Scientist: The target is a DUF6527 family protein from Gammaproteobacteria: MIWLARIWAAIRKVVSRWFETELRTYRVEGDTLPKYIHSNHLIHLVDDGESWSAAFMCPCGCGDVLEVALIKNARQSWTLSVDAENRPTLHPSIWRTTGCRSHFWIRKGHIHWCGKTG

The starting antibody Fv, with heavy (HC) and light (LC) chains each numbered sequentially, is: VH: QVQLVQSGAEVKKPGSSVKVSCKASGGSLSNIVLGWVRQAPGQGLEWVGSVLAIIDTTNYARKFQGRVTITADKSSNIAYMELTSLRFEDTAVYYCARWGYELGEGENVGIRYIFDVWGQGTTVTVSS VL: QSALTQPPSASGSPGQSVTISCTGTYNDDEEFDHVSWYQQHAGKVPKLMIFEVDERPSGVPDRFSGSKSGNTASLTVSGLQAEDEADYYCSSLEFYDDRLVFGGGTKLTVL

Predicted structure:
Amino acid sequence: MIWLARIWAAIRKVVSRWFETELRTYRVEGDTLPKYIHSNHLIHLVDDGESWSAAFMCPCGCGDVLEVALIKNARQSWTLSVDAENRPTLHPSIWRTTGCRSHFWIRKGHIHWCGKTG
Amino acid sequence: QVQLVQSGAEVKKPGSSVKVSCKASGGSLSNIVLGWVRQAPGQGLEWVGSVLAIIDTTNYARKFQGRVTITADKSSNIAYMELTSLRFEDTAVYYCARWGYELGEGENVGIRYIFDVWGQGTTVTVSS
Amino acid sequence: QSALTQPPSASGSPGQSVTISCTGTYNDDEEFDHVSWYQQHAGKVPKLMIFEVDERPSGVPDRFSGSKSGNTASLTVSGLQAEDEADYYCSSLEFYDDRLVFGGGTKLTVL
């Protein structure tokens, strides 16, 4: 019994790493987000040559779509950079004030969970 | 018009602690980013840490990690910075400062320390 | 220790323009962003002059301007006046970290 549980735990670890989110940037022209956003995508919304926002599924699994402003004169704005492999980085981190209250940053497409308090 | 008023000057011995207060008036502490910045005599500005009161989260400069505690009391509209194990080099003017932007419900926060309102400063002298 | 480098001093004559630099040490895949500039007269509290690289708060004269190229941000003060004599500090966020860093400061002298 105990050895079976250890085997199942090891399998679960391996399988979970196969499904870890690695975000790729997907550019969308216009002022409207797509109705559906794939869990592996960060939508870069660009209108008339200007970066407006980045949108993606909350990485905690709560099902919420998050949108962060990229425009400079927004109340809260972020900087998006995209590498040669189309992986996004957002600066600074993202702190949700409602919902799941997740705190994380996106670095080269990977989610890095932030600890509570420094 | 938002104002930040700090507690009075302190003289402390090495190894002791100091707790500086910063009272906000004309605005709410609950929805702002409030930071602490110090300036040693003849030196430049140095960030100590900040608090985001709405989610009770703090961030500290690496230099002060383990020695500083920043808190906010939303009901009294007072923030505090406590620095422990004081050393002679902790002699400085300690400013509280805030970003005047108030967070709306449901907003994601990207922390940026844009300090548009400053307290008058609190002189802390560490002397034997 | 600051990761932002400023010249320790700068000077100009009344009516001239002066530019103060602020250089960060960021890797090739990092952006130097969220830059602010603060003015501090002797014995006074700091005052925000520029935020988000090039935005001016209400009440700051338009002769103060900001720009950025690569890892260097610049504060330009045109039409220099005697009252511009002060210390100037840049600040930015550490990349991959929500920690604030100040530059060492630049003493601006109006000749």

Colleague: Every structure and binding outcome here is a computed prediction rather than a measurement.

Scientist: The first trial is HC W99→M/Y101→F. The tryptophan grazes target Q76, and the tyrosine rests against target R75 and Q76. What is the verdict: tighter, looser or the same binding?

Colleague: About the same, by prediction, so the start remains our reference. Neither new residue keeps a steady contact, which suggests that the original contacts contribute little.

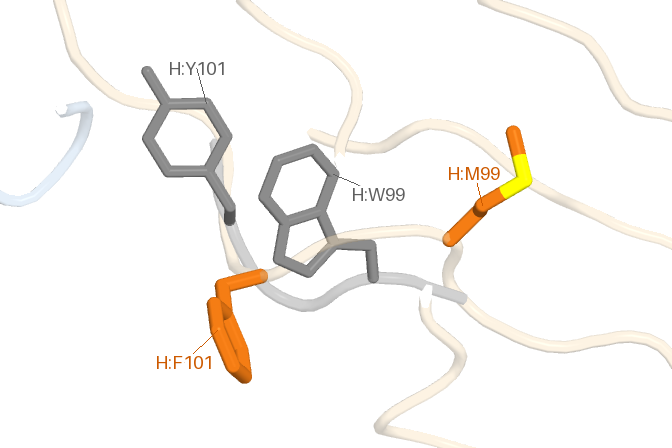
HC W99→M/Y101→F is shown with the old binder overlaid on the new pose, old side chains gray, new ones orange, and no target residue (otherwise blue) close enough to draw. The close-ups each come from a single predicted structure, whose polar contacts are dashed; the description keeps to bonds found in a majority of the models.

Scientist: HC G110 hydrogen-bonds through its backbone to target Q76. Will the target be bound less tightly after HC G110→R?

Colleague: Yes, far less tightly, the prediction says, and no reliable pose emerges. Arginine may be too bulky here, or the loop may need a backbone shape that favors glycine.

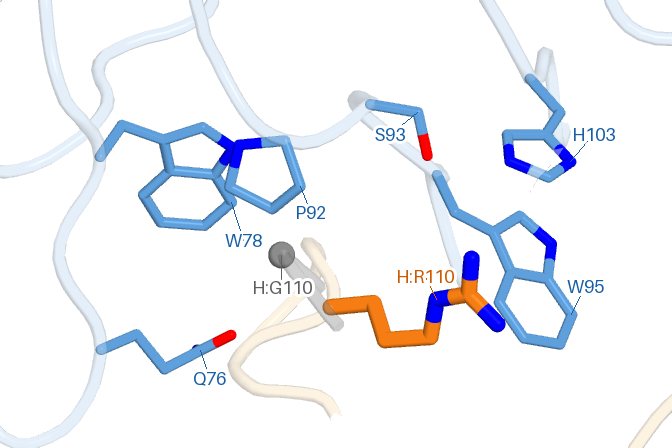
HC G110→R is shown with target Q76, W78, P92, S93 and W95.

Scientist: HC E102 makes a backbone hydrogen bond to target R75. If I drop HC E102→I, do I miss a better binder?

Colleague: Yes, keep it; it is predicted to bind better and becomes the reference. The backbone bond moves to target Q76, and neighboring HC L103 settles against target Q76, W78 and P92. The benefit may come from reseating the loop so that leucine covers a largely nonpolar patch.

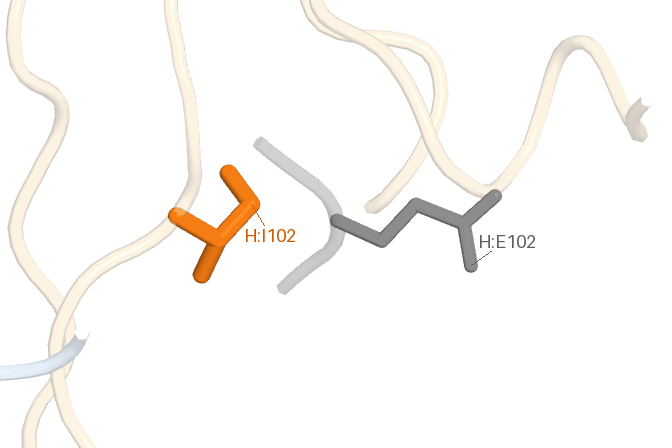
HC E102→I is shown with the old binder overlaid on the new pose and no target residue close enough to draw.

Scientist: HC T57 lies against target W95. True or false: compared with the reference, HC T57→S changes binding very little.

Colleague: False; predicted binding deteriorates, so threonine stays. Serine still meets target W95 but lacks a methyl group that probably helps cover the ring. HC R112 also loses its contacts with target H91 and P92, so the cause may not be purely local.

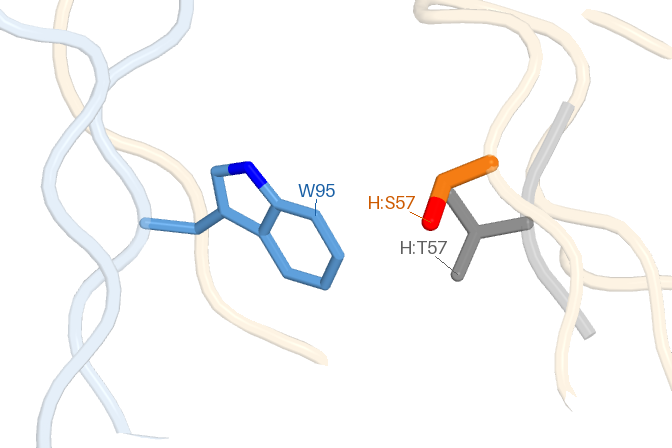
HC T57→S is shown beside target W95.

Scientist: HC I55 also touches target W95, while HC R112 leans on target P92 and hydrogen-bonds to target T79, H91 and the S77 backbone. How does HC I55→F/R112→Q affect the bound state?

Colleague: The modeled bound state is destabilized, and neither mutation is kept. Phenylalanine reaches target W95, T97 and R101, but glutamine only brushes target H91. Losing arginine's hydrogen bonds is a plausible cause, though this trial cannot separate the two mutations.

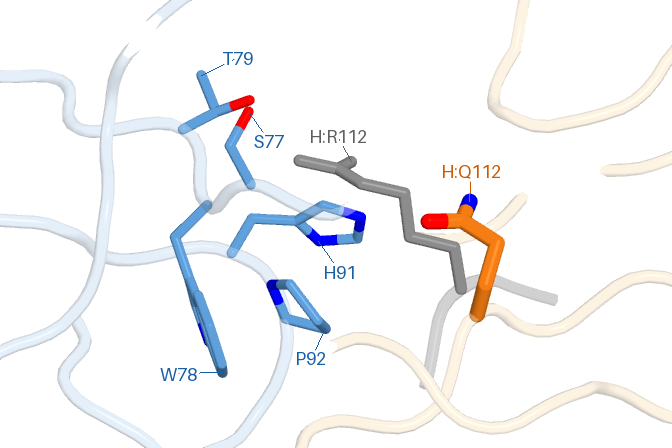
HC R112→Q is shown with target S77, W78, T79, H91 and P92.

Scientist: LC H34 sits against target H91 and hydrogen-bonds to it. Is binding tighter, looser or the same with LC H34→D?

Colleague: Computed binding is about the same, so the reference stands. Aspartate makes both kinds of contact with target H91, although HC R112 loses its bond there. Either polar side chain seems to serve.

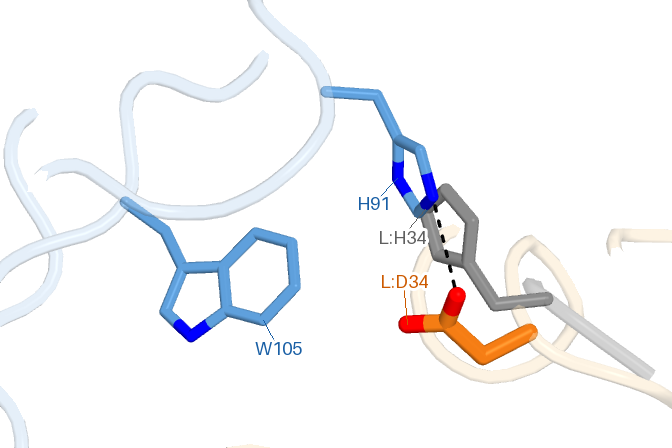
LC H34→D is shown near target H91 and W105, with the old binder overlaid on the new pose.

Scientist: In the current reference, HC G110 lightly touches target W78, P92 and S93. Does HC G110→H loosen binding?

Colleague: Yes, binding is predicted to be far weaker, with no trustworthy pose. Histidine and arginine differ in shape and usual charge, so their shared result suggests a need for glycine's small size or backbone freedom.

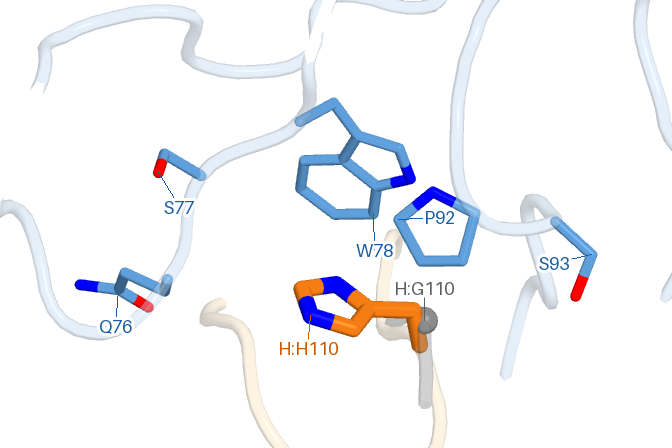
HC G110→H is shown with target Q76, S77, W78, P92 and S93.

Scientist: LC D98 hydrogen-bonds to target H103. I'm tempted to skip LC D98→E. Would that mean missing a better binder?

Colleague: Yes; predicted binding improves, making this the reference. Glutamate hydrogen-bonds to target S93 and H103 and lies against target H103 and W105. Nearby, LC F95 gains contact with target W105 and R107. With the charge unchanged, the extra reach probably explains the gain.

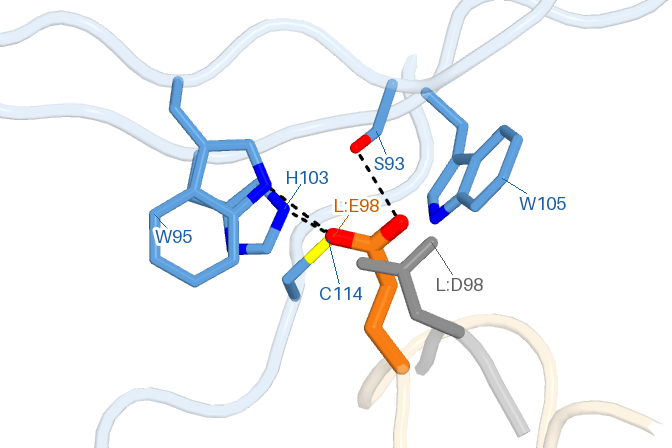
LC D98→E is shown with target S93, W95, H103 and W105.

Scientist: The HC G106 backbone bonds to target T97. LC Y96 touches target W105 and H112, hydrogen-bonding to the latter. True or false: HC G106→Y/LC Y96→P changes binding very little.

Colleague: False; modeled binding improves, and both mutations join the reference. HC Y106 retains the backbone bond, LC P96 makes one to target W105, and LC F95 now meets target H112. Proline may steady its loop, but neither mutation can be credited alone.

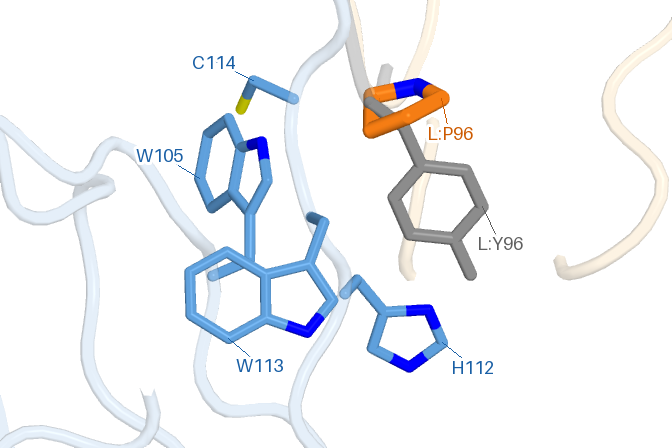
LC Y96→P is shown with target W105, H112, W113 and C114.

Scientist: HC N108 hydrogen-bonds to the backbone of target E67. How would you characterize the impact of HC N108→V on the bound state?

Colleague: It is predicted to be stabilized, so this becomes the reference. Valine gives up the bond for glancing contacts with target L66, V68, W78, I94 and W95. Those nonpolar surroundings probably suit it better than a polar amide.

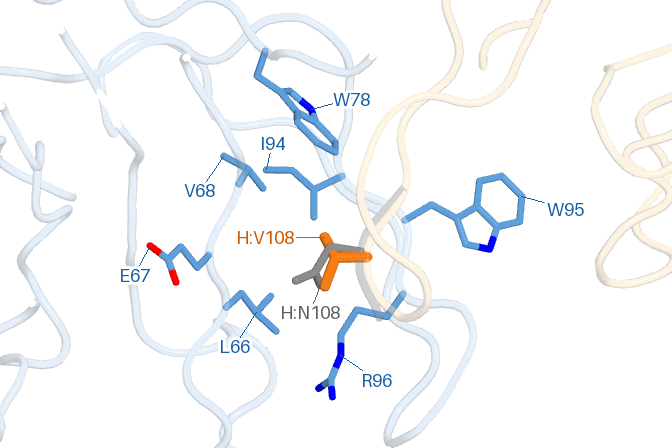
HC N108→V is shown among target L66, E67, V68, W78, I94 and W95.

Scientist: LC E98 now bonds to target S93 and H103 and rests on target W105. What is your verdict on LC E98→D: tighter, looser or the same?

Colleague: Looser, according to the prediction, so glutamate stays. Aspartate loses those bonds and only skims target W95 and H103. This reversal supports the idea that side-chain length matters here.

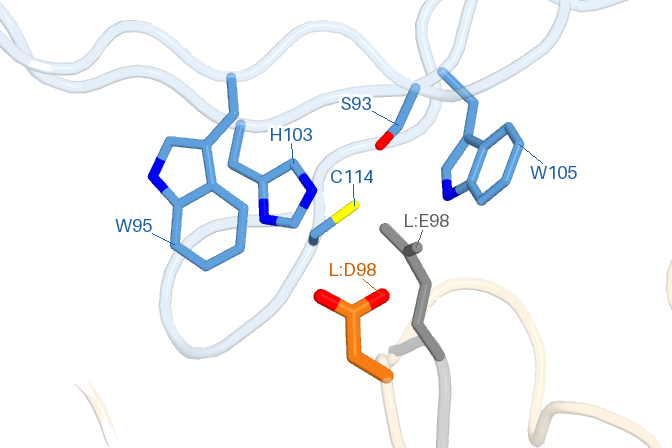
LC E98→D is shown with target S93, W95, H103 and W105.

Scientist: HC E107 pairs with target T97 through a hydrogen bond between backbones. Is the target held less tightly after HC E107→D?

Colleague: No, it is expected to be held about equally tightly, and the reference is unchanged. Aspartate keeps that bond, adds a salt bridge to target R96 and touches target T98. The cost of stripping water from the charges may offset the gain.

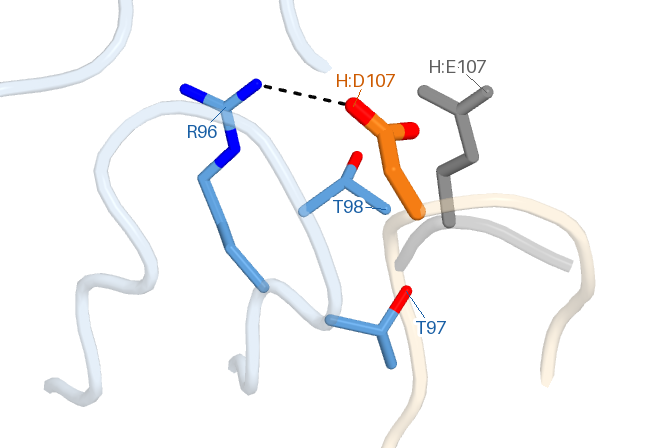
HC E107→D is shown with target R96, T97 and T98.

Scientist: HC I111 makes only slight contact with target P92. Would dropping HC I111→P mean missing a better binder?

Colleague: No, drop it; predicted binding declines sharply. Proline grazes target P92, S93 and W95, while HC I102 replaces HC L103 against target W78 and P92. Proline's constrained backbone may distort the loop just after the sensitive HC G110.

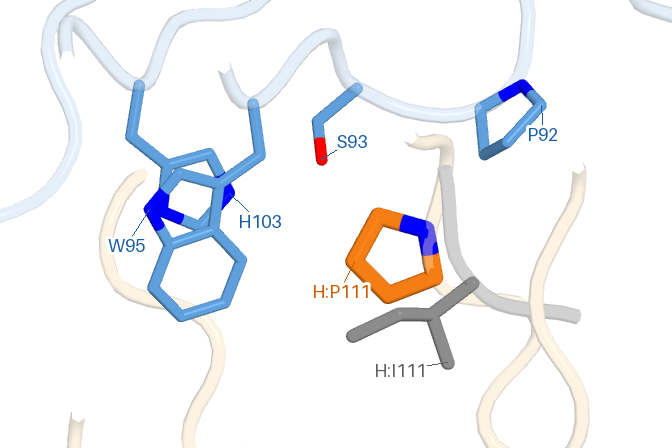
HC I111→P is shown with target P92, S93, W95 and H103.

Scientist: HC E105 has no lasting contact with the target. True or false: HC E105→F makes little difference to binding.

Colleague: True, as predicted here, so the reference holds. Phenylalanine finds no steady partner either, which probably explains why such different chemistry matters so little.

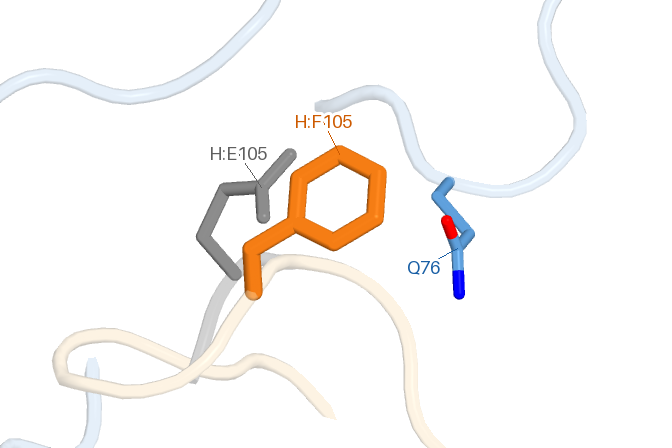
HC E105→F is shown with target Q76.

Scientist: In the reference, HC E105 remains unengaged and HC E107 bonds to the target T97 backbone. What does combining HC E105→F/E107→D do to the bound state?

Colleague: Its computed stability is essentially unaltered, and neither mutation is kept. Phenylalanine now lies against target E67, V68 and A69. Aspartate keeps the backbone pairing and adds a salt bridge to target R96 and a hydrogen bond to target T98, while HC Y106 loses its bond to target T97. The contacts do not clearly explain why the additions bring no gain.

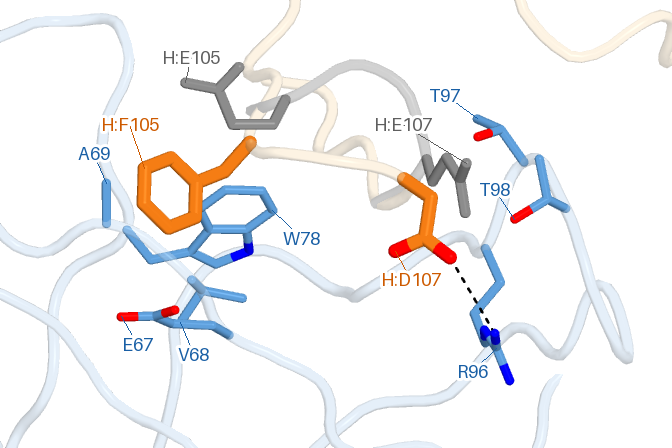
HC E105→F/E107→D is shown with target E67, V68, A69, R96, T97 and T98.

Scientist: Which design comes out best overall?

Colleague: The one carrying HC E102→I/G106→Y/N108→V and LC Y96→P/D98→E, which is predicted to bind far better than the start, with a confidently modeled interface: VH: QVQLVQSGAEVKKPGSSVKVSCKASGGSLSNIVLGWVRQAPGQGLEWVGSVLAIIDTTNYARKFQGRVTITADKSSNIAYMELTSLRFEDTAVYYCARWGYILGEYEVVGIRYIFDVWGQGTTVTVSS VL: QSALTQPPSASGSPGQSVTISCTGTYNDDEEFDHVSWYQQHAGKVPKLMIFEVDERPSGVPDRFSGSKSGNTASLTVSGLQAEDEADYYCSSLEFPDERLVFGGGTKLTVL

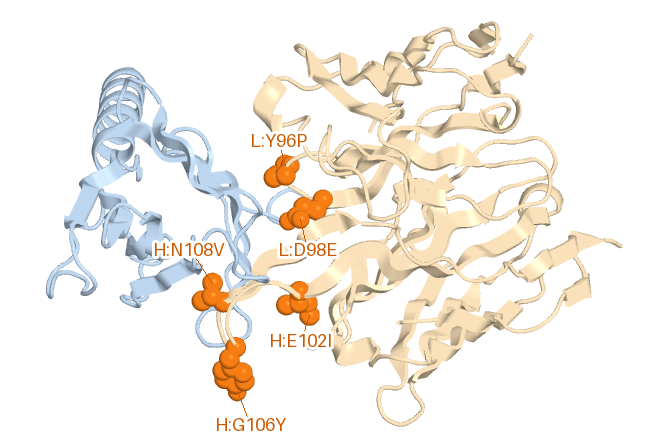
The final complex is shown with the target pale blue, the binder pale orange and side chains that differ from the start as orange spheres.

Scientist: So what does this target want from a binder?

Colleague: The predictions favor nonpolar cover for its tryptophans. HC L52, I55, T57 and V109 surround target W95, HC L103 covers target W78 and P92, and LC F95 lies against target W105. The backbones of HC E107 and V109 pair with target T97 and W95. That loop does better with nonpolar residues at HC 102 and 108, and with glycine kept at HC 110.

On the light chain, they favor glutamate at LC 98, long enough to reach target S93 and H103, and accept histidine or aspartate at LC 34 beside target H91. LC P96 and HC Y106 are supported only as a pair.

They argue against bulky residues at HC 110, proline at HC 111, shorter side chains at HC 57 or LC 98, and the combination HC I55→F/R112→Q. Extra side-chain contacts from HC 105 and 107 bring no clear predicted benefit.